Designing a nanobody against a DUF2288 domain-containing protein

The target was a DUF2288 domain-containing protein from Pseudomonadota: MSVDTAGLKGKESMEEEKAKILGETAQIPWKDLQPWFAKGAVVNVSPELNLVDVAYALSIDDKERFERWTDENTVGAVTDAQALEWFDSNASLWAVVVRPWILVQVPAVE

The starting nanobody, numbered sequentially along its chain: QVQLVESGGGLVQVGGSLRLSCVVSGSISSLGAIGWYRQAPGKRREMVADIIGDSLTLYAGSVKGRFTISRDNAKKTSYLQMNNVKPEDTGVYYCRLDDYDDYWGQGTQVTVSS

Computed backbone of the complex, before any changes:
């Protein structure tokens, strides 16, 4: 038997958790997130990244990935300028909750 | 003066269903995030379900697939549909409104019996 059972269970658990996160991901108007923006709880995720992968990394406290994304400026707090732009344009964003945070991402234009 | 009033609690048999309601009254800027928490004797209060806006939902793993949260913004009401209930669902269920401020209801007892 050549298959590593521990490795398979770890991968299946990751995939199960990502599927849960995907099912909890939804589009929401930016205006509905104002209380959490005011509390500093909203995290912007660059369209270059997969929102579900970032949420999963956060859920398992993967500090190394988050430090790397923060250094690359692909994950970070929503800025006041960005929040204003989204408010004025009535933006709708992809969002998922990983308590105490709400991760958001601008949908692909099409 | 925001008030949250839960209703719909009571005795339910294992495998049964129950629907909880939370009516929000008073002056508020929005319904924000409205959700349900529960506390069993000797345990910490735990999140059961949250809904932000009309579409962003979160469930505790122990209730996903069995419970459904919804809201009716016109009636300022949140619902928790509890299906296929289990003994571990027993506890006091609290409605929470999380917007700029944090508000809680007084709770409603749910008791699951075999």
């Amino acid at each position: 038997m050549s298959v590593d059972t521990a490795g398979l269970k770890g991968k299946e658990s990751m995939e199960e958790e990502k599927a849960k996160i995907l099912g909890e991901t939804a589009q929401i108007p930016w205006k509905d997130l104002q209380p959490w923006f005011a509390k500093g709880a909203v995290v912007n995720v660059s369209p270059e990244l997969n929102l579900v992968d970032v949420a999963y990394a956060l859920s398992i406290d993967d500090k190394e990935r988050f430090e790397r994304w923060t250094d690359e400026n692909t994950v970070g707090a929503v800025t006041d300028a960005q929040a204003l732009e989204w408010f004025d344009s009535n933006a709708s964003l992809w969002a998922v909750v990983v308590r105490p945070w709400i991760l958001v991402q601008v949908p692909a234009v099409e | 003066q925001v008030q949250l009033v839960e209703s719909g609690g009571g005795l339910v048999q294992v495998g049964g269903s129950l629907r909880l309601s939370c009516v929000v009254s008073g002056s508020i800027s929005s319904l924000g995030a409205i959700g349900w928490y529960r506390q069993a004797p000797g345990k910490r209060r735990e999140m059961v379900a949250d809904i932000i806006g009309d579409s962003l939902t979160l469930y505790a793993g122990s209730v996903k697939g069995r419970f459904t949260i919804s809201r009716d913004n016109a009636k300022k009401t949140s619902y928790l549909q509890m299906n296929n209930v289990k003994p571990e669902d027993t506890g006091v269920y609290y409605c929470r409104l999380d917007d700029y401020d944090d508000y809680w209801g007084q709770g409603t007892q749910v008791t699951v019996s075999s």

Every structure and effect described here came from a computer prediction, and none was measured.

Design 1. The swaps were S55G + D98G, and predicted binding was far weaker than for the baseline, the best design so far. The binder's S55, in CDR2, had hydrogen-bonded to the backbone of target Q27. Its D98, in CDR3, had rested against target W36, hydrogen-bonded to it and formed a salt bridge with target K39. Glycine has no side chain to do these jobs, and the variant could not be placed reliably. Either swap, or both, could have been responsible.

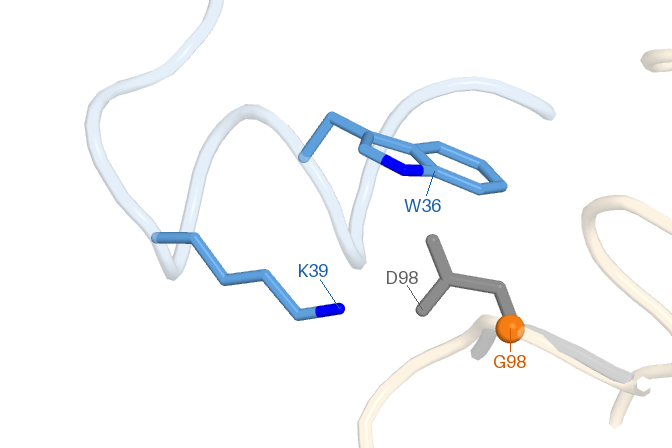
D98G laid onto the earlier pose beside target W36 and K39, with the old side chain in gray, the new residue in orange and the target's residues in blue. These views use one predicted model apiece and draw its polar contacts as dashes; the text counts only contacts that most of the models share.

Design 2. With Y59→F, modelled binding came out about equal to the baseline. This CDR2 tyrosine had only grazed target K20 and E24, and phenylalanine still brushed E24. The missing hydroxyl had apparently contributed little, and the baseline stayed.

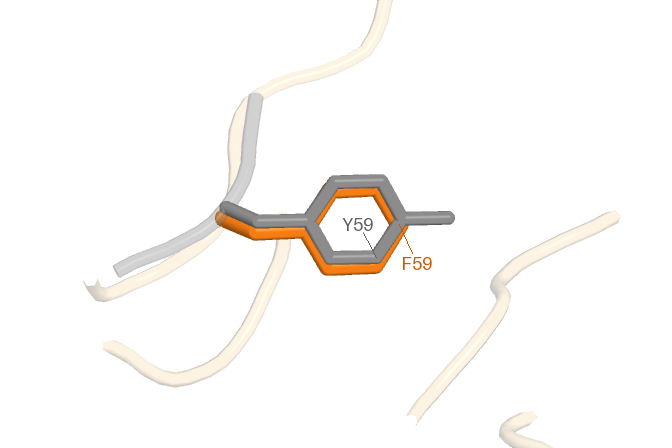
Y59F, with no target residue close enough to be drawn.

Design 3. The D99→N swap enhanced predicted affinity for the target. Both residues hydrogen-bonded to target K39 through their backbone, while the neighboring binder D98 lost its hydrogen bond to target W36. These contacts did not explain the gain, though shedding a negative charge may have helped against a target that is acidic overall. N99 joined the baseline.

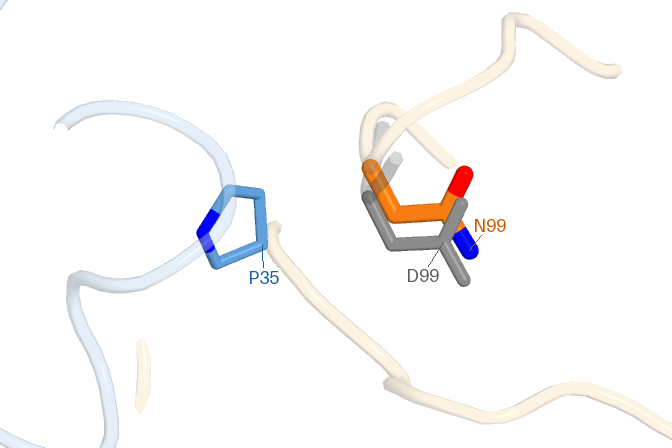
D99N, shown with target P35.

Design 4. For D98→L, the prediction was much weaker binding than the baseline. Leucine is close to aspartate in size but uncharged, so it could not keep the salt bridge to target K39, and no dependable pose emerged. This suggested that the CDR3 position needed its acidic group, beyond simply filling space.

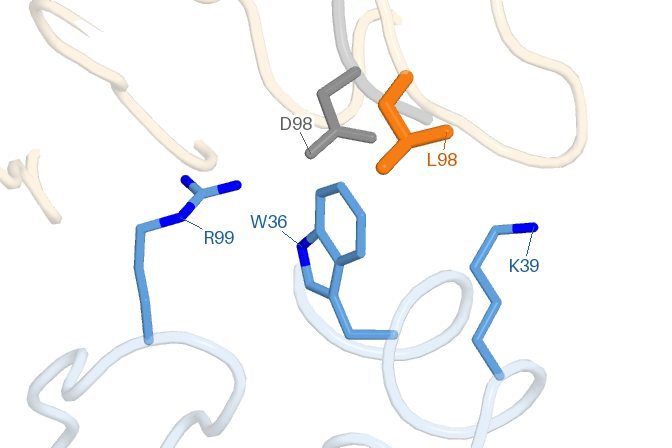
D98L, shown with target W36, K39 and R99.

Design 5. With D50Y + L56Y, computed binding came out far below the baseline. Both positions lie in CDR2. D50 had formed a salt bridge with target R99, whereas Y50 merely skimmed target W36. L56 had nestled against target I28, A95 and V97, while Y56 touched target E24, A26, I28, V96 and V97 and hydrogen-bonded to the backbone of E24 and V97.

Nearby, the binder's L58 traded target R99 for E24, and its S55 let go of target Q27. The new contacts apparently could not make up for those lost, although the two swaps could not be judged separately here.

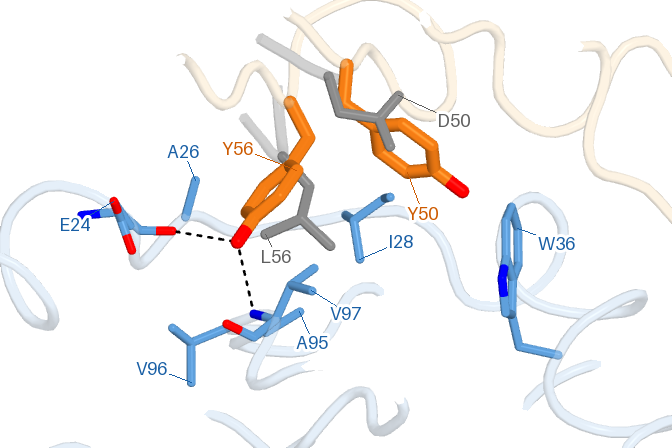
L56Y and D50Y, shown with target E24, A26, I28, W36, A95, V96 and V97.

Design 6. The S30→I swap sharply reduced predicted affinity. Serine, in CDR1, had made only glancing contact with target P35, and isoleucine made no lasting contact at all. So small a change at the interface did not account for the drop. One possibility is that a bulky, branched side chain disturbed the loop's shape.

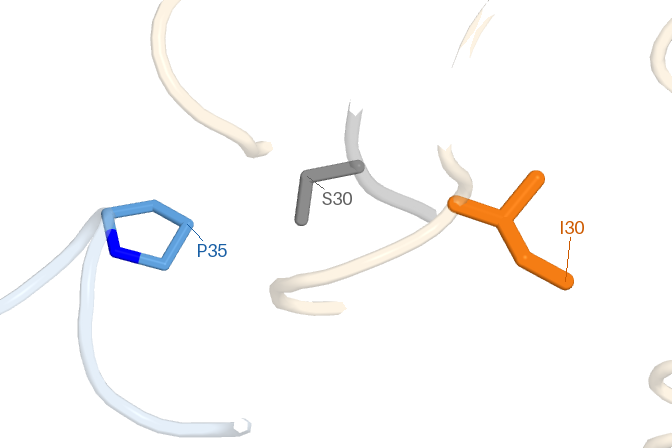
S30I, shown with target P35.

Design 7. Next came S30G + I52F, and predicted binding improved on the baseline. G30 gave up the faint contact with target P35. In CDR2, I52 had lain against target I28 and W36, while F52 kept W36 and exchanged I28 for V97 and I102. A broad aromatic ring plausibly suited this hydrophobic patch between the target's helix and strands.

Elsewhere, the binder's framework M47 met target R99 and its D98 regained the hydrogen bond to target W36, although its D54 came near the like-charged target D32. Neither swap was tested alone, so the credit belonged to the pair, and both entered the baseline.

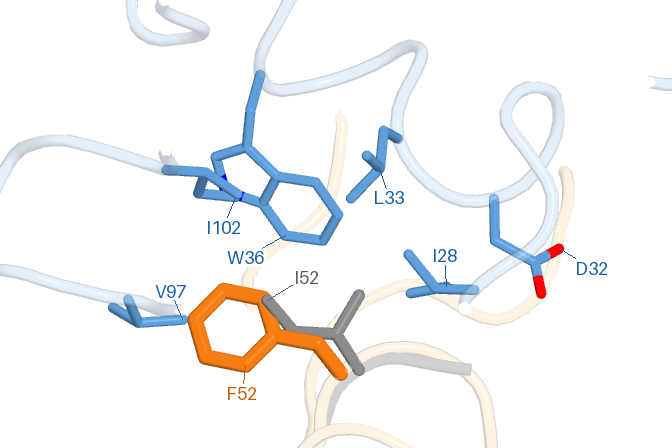
I52F, shown with target I28, D32, L33, W36, V97 and I102.

Design 8. With L56→W, modelled binding came out much weaker than the baseline. Tryptophan kept leucine's contacts with target I28, A95 and V97, added A26 and V96, and hydrogen-bonded to the backbone of E24. The binder's L58 also reached E24, and its D54 moved away from target D32. But binder F52 lost target I102, and binder S55 lost its bond to target Q27. The large ring seemed to win contacts by unseating its neighbors.

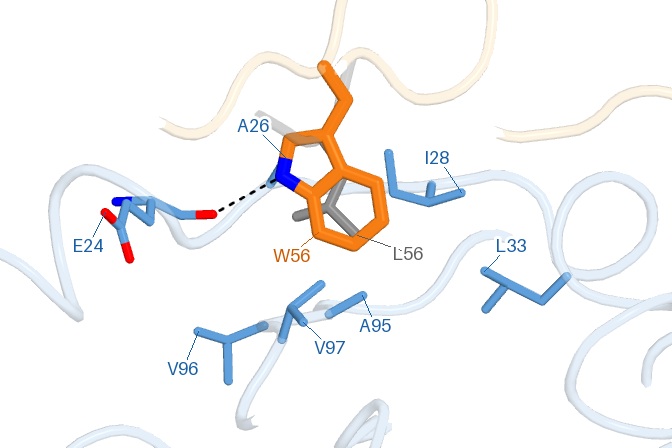
L56W, shown with target E24, A26, I28, L33, A95, V96 and V97.

Design 9. The G53→V swap cut predicted affinity severely. This CDR2 glycine had sat just within reach of target I28 and D32, and with valine the binder found no convincing position. Glycine takes up little room and allows backbone angles that valine resists, and either property may have mattered here.

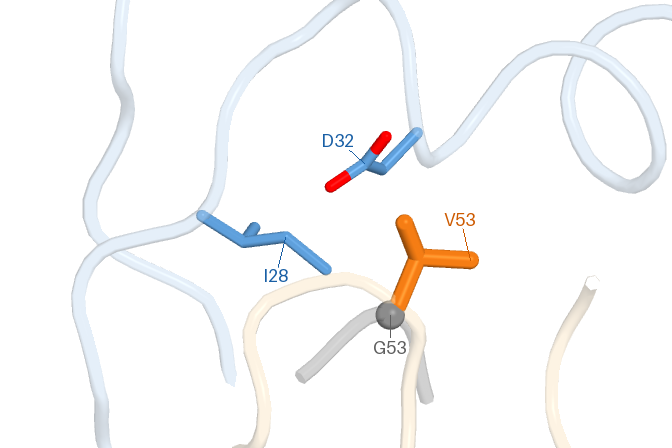
G53V laid onto the earlier pose, with target I28 and D32.

Design 10. For L56H + N99Y, the forecast was far weaker binding than the baseline. Histidine put a polar ring where leucine had met the hydrophobic target residues I28, A95 and V97. Tyrosine added bulk where asparagine's backbone had bonded to target K39. The resulting pose was too uncertain to interpret, so neither swap could be singled out.

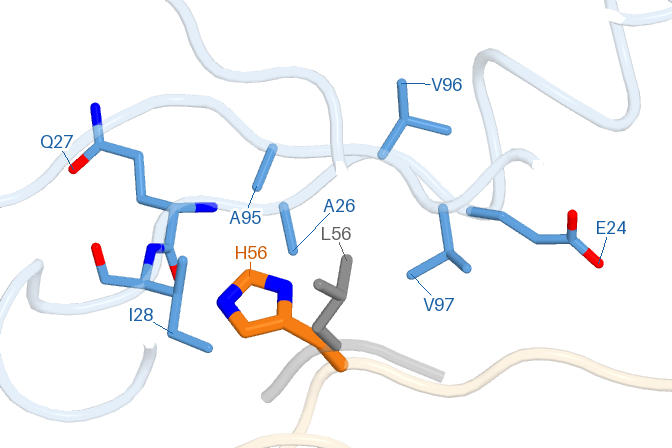
L56H laid onto the earlier pose, with target E24, A26, Q27, I28, A95, V96 and V97.

Design 11. With L58→W, computed binding came out level with the baseline. Tryptophan leaned on target V97 and R99 just as leucine had, while the binder's Y100 lost touch with target Q34. This CDR2 position evidently had room for a large ring but gained nothing from it, so L58 stayed.

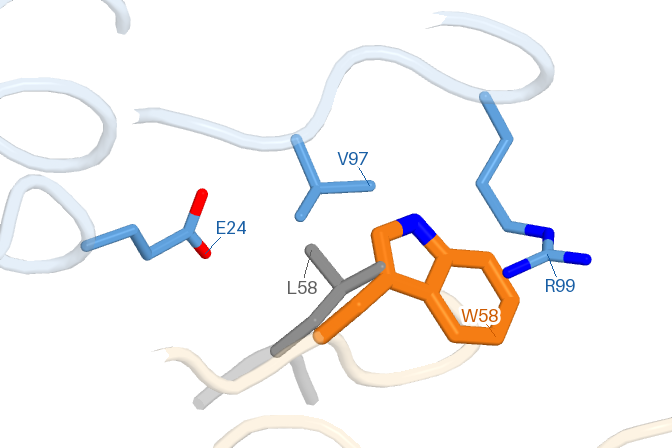
L58W, shown with target E24, V97 and R99.

Design 12. The L56→I swap greatly lowered predicted affinity. Isoleucine touched the same target residues, I28, A95 and V97, and the only contact lost was between binder M47 and target R99. That hardly explained so large a fall. Isoleucine branches closer to the backbone than leucine, so the site may have been sensitive to exact shape as well as size.

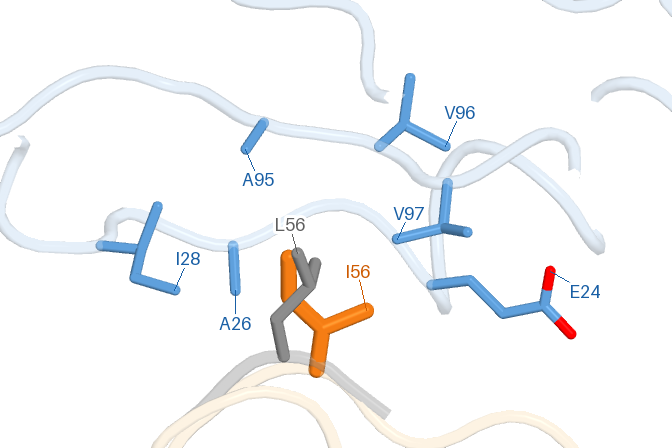
L56I, shown with target E24, A26, I28, A95, V96 and V97.

Design 13. The swaps were L56V + N99F, and predicted binding fell well short of the baseline. No trustworthy pose remained to show leucine's old hydrophobic contacts or the backbone bond from position 99 to target K39. Valine is shorter than leucine and branches like isoleucine, so a poor fit was plausible, but the phenylalanine could also have contributed.

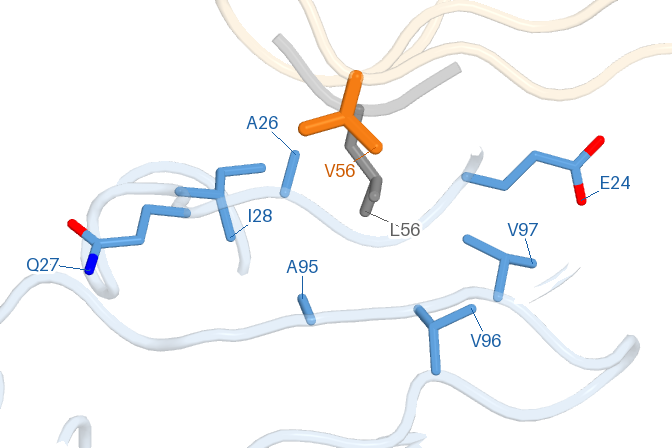
L56V laid onto the earlier pose, with target E24, A26, Q27, I28, A95, V96 and V97.

Design 14. With L58→N, modelled binding came out stronger than the baseline. Asparagine kept the contact with target V97, gave up R99 and formed a hydrogen bond to target E24. The binder's Y59 also settled against E24, while its Y100 lost target A38. An amide that could donate a hydrogen bond to the glutamate probably offered something that neither leucine nor tryptophan had delivered. N58 was carried forward.

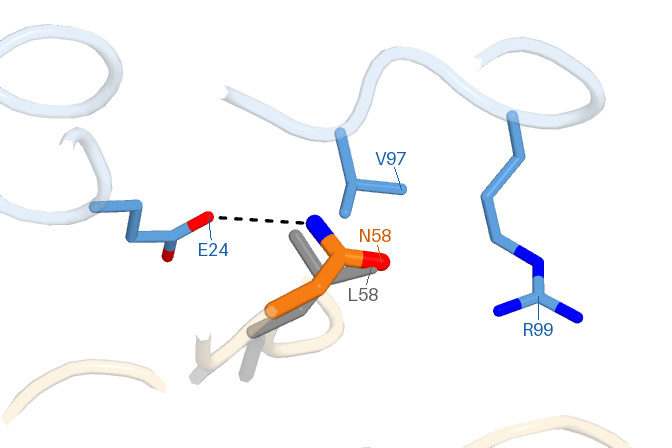
L58N, shown with target E24, V97 and R99.

Design 15. The L56I + D98L swaps reduced predicted affinity by a wide margin. They reshaped the side chain facing target I28, A95 and V97 and removed the carboxylate serving target W36 and K39. The complex could not be modelled with any certainty, in keeping with the large loss each swap had caused alone.

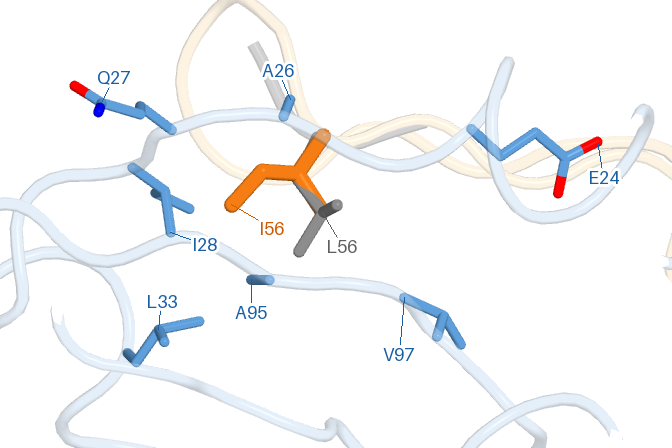
L56I laid onto the earlier pose, with target E24, A26, Q27, I28, L33, A95 and V97.

Design 16. For A33K + Y59S, the prediction was much poorer binding than the baseline. The binder adopted a different pose. In CDR1, A33 had sat against target W36, whereas K33 lay against target I28. Y59 had touched target E24 and bonded through its backbone to target K20, but S59 held no stable contact. A long, charged lysine may not have fitted beside W36, though its effect could not be separated from the serine's.

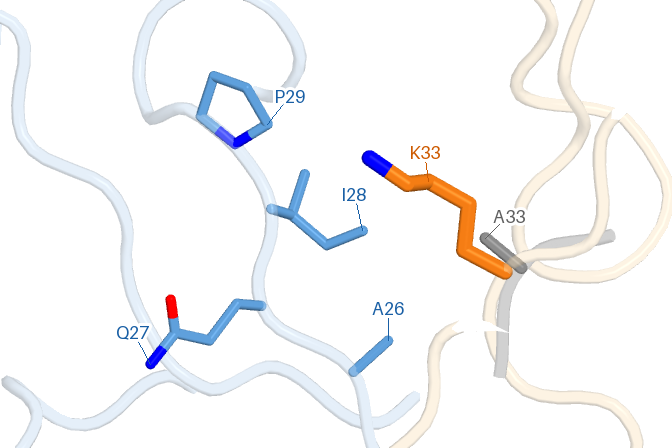
A33K with the old binder laid onto the new pose, beside target A26, Q27, I28 and P29.

Design 17. With D50→Y, computed binding came out far weaker than the baseline. The salt bridge to target R99 disappeared, and the binder moved to another pose in which tyrosine hydrogen-bonded to target D32. Tested alone this time, the swap suggested that a compact acid facing R99 helped hold the binder in place.

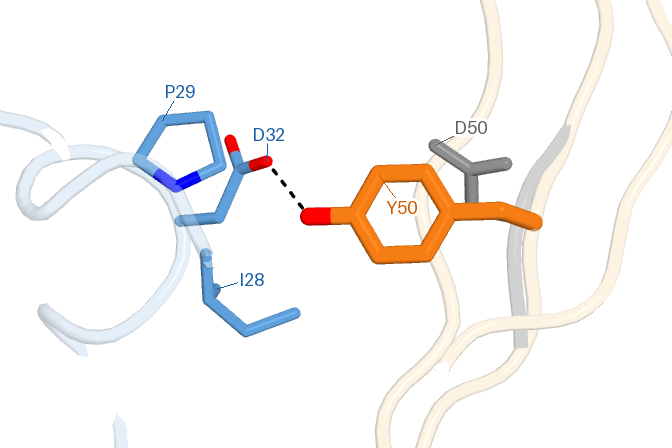
D50Y with the old binder laid onto the new pose, beside target I28, P29 and D32.

Design 18. The Y59→Q swap was roughly neutral for predicted affinity. Tyrosine's backbone bond to target K20 and its contact with target E24 gave way to a hydrogen bond from glutamine's backbone to E24. As with phenylalanine earlier, the exact side chain seemed to matter little, and the baseline kept Y59.

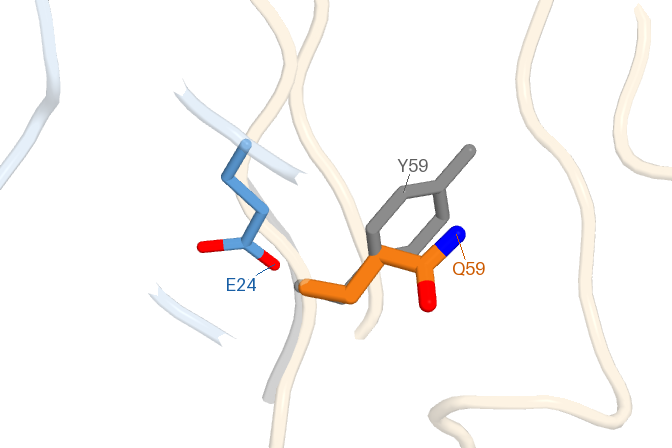
Y59Q, shown with target E24.

The best overall was design 14, carrying S30G + I52F + L58N + D99N. It had a confidently modelled interface and was predicted to bind far better than the starting nanobody.

Its sequence was: QVQLVESGGGLVQVGGSLRLSCVVSGSISGLGAIGWYRQAPGKRREMVADIFGDSLTNYAGSVKGRFTISRDNAKKTSYLQMNNVKPEDTGVYYCRLDNYDDYWGQGTQVTVSS

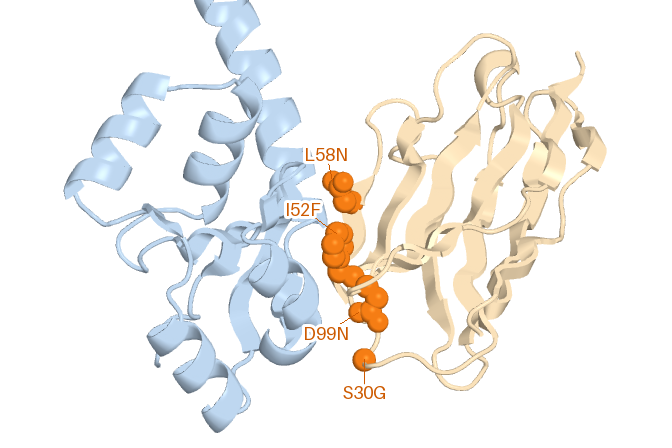
The whole final complex, with the target in pale blue, the binder in pale orange and the side chains that differ from the start as orange spheres.

For this target, the predictions favored a closely fitted hydrophobic center, supplied mostly by CDR2. The binder's L56 covered target I28, A95 and V97, and both the larger tryptophan and the differently branched isoleucine did much worse. Binder F52, gained together with G30, covered target W36, V97 and I102, with the small binder A33 also against W36.

Around that center, the predictions favored well-placed acids and small polar groups. Binder D50 paired with target R99, which also hydrogen-bonded to framework Y37, and binder D98 engaged target K39 and W36. Binder S55 bonded to the backbone of target Q27. Asparagine was preferred at binder position 58, where it bonded to target E24, and at 99, whose backbone met target K39. Position 59 accepted tyrosine, phenylalanine or glutamine.

The predictions argued against replacing either acid, D50 or D98, with a bulky or hydrophobic residue, against reshaping L56, and against branched side chains at binder positions 30 and 53, even though those two scarcely reached the target. Extra contact from a larger side chain was not enough when it cost the binder the interactions it already had.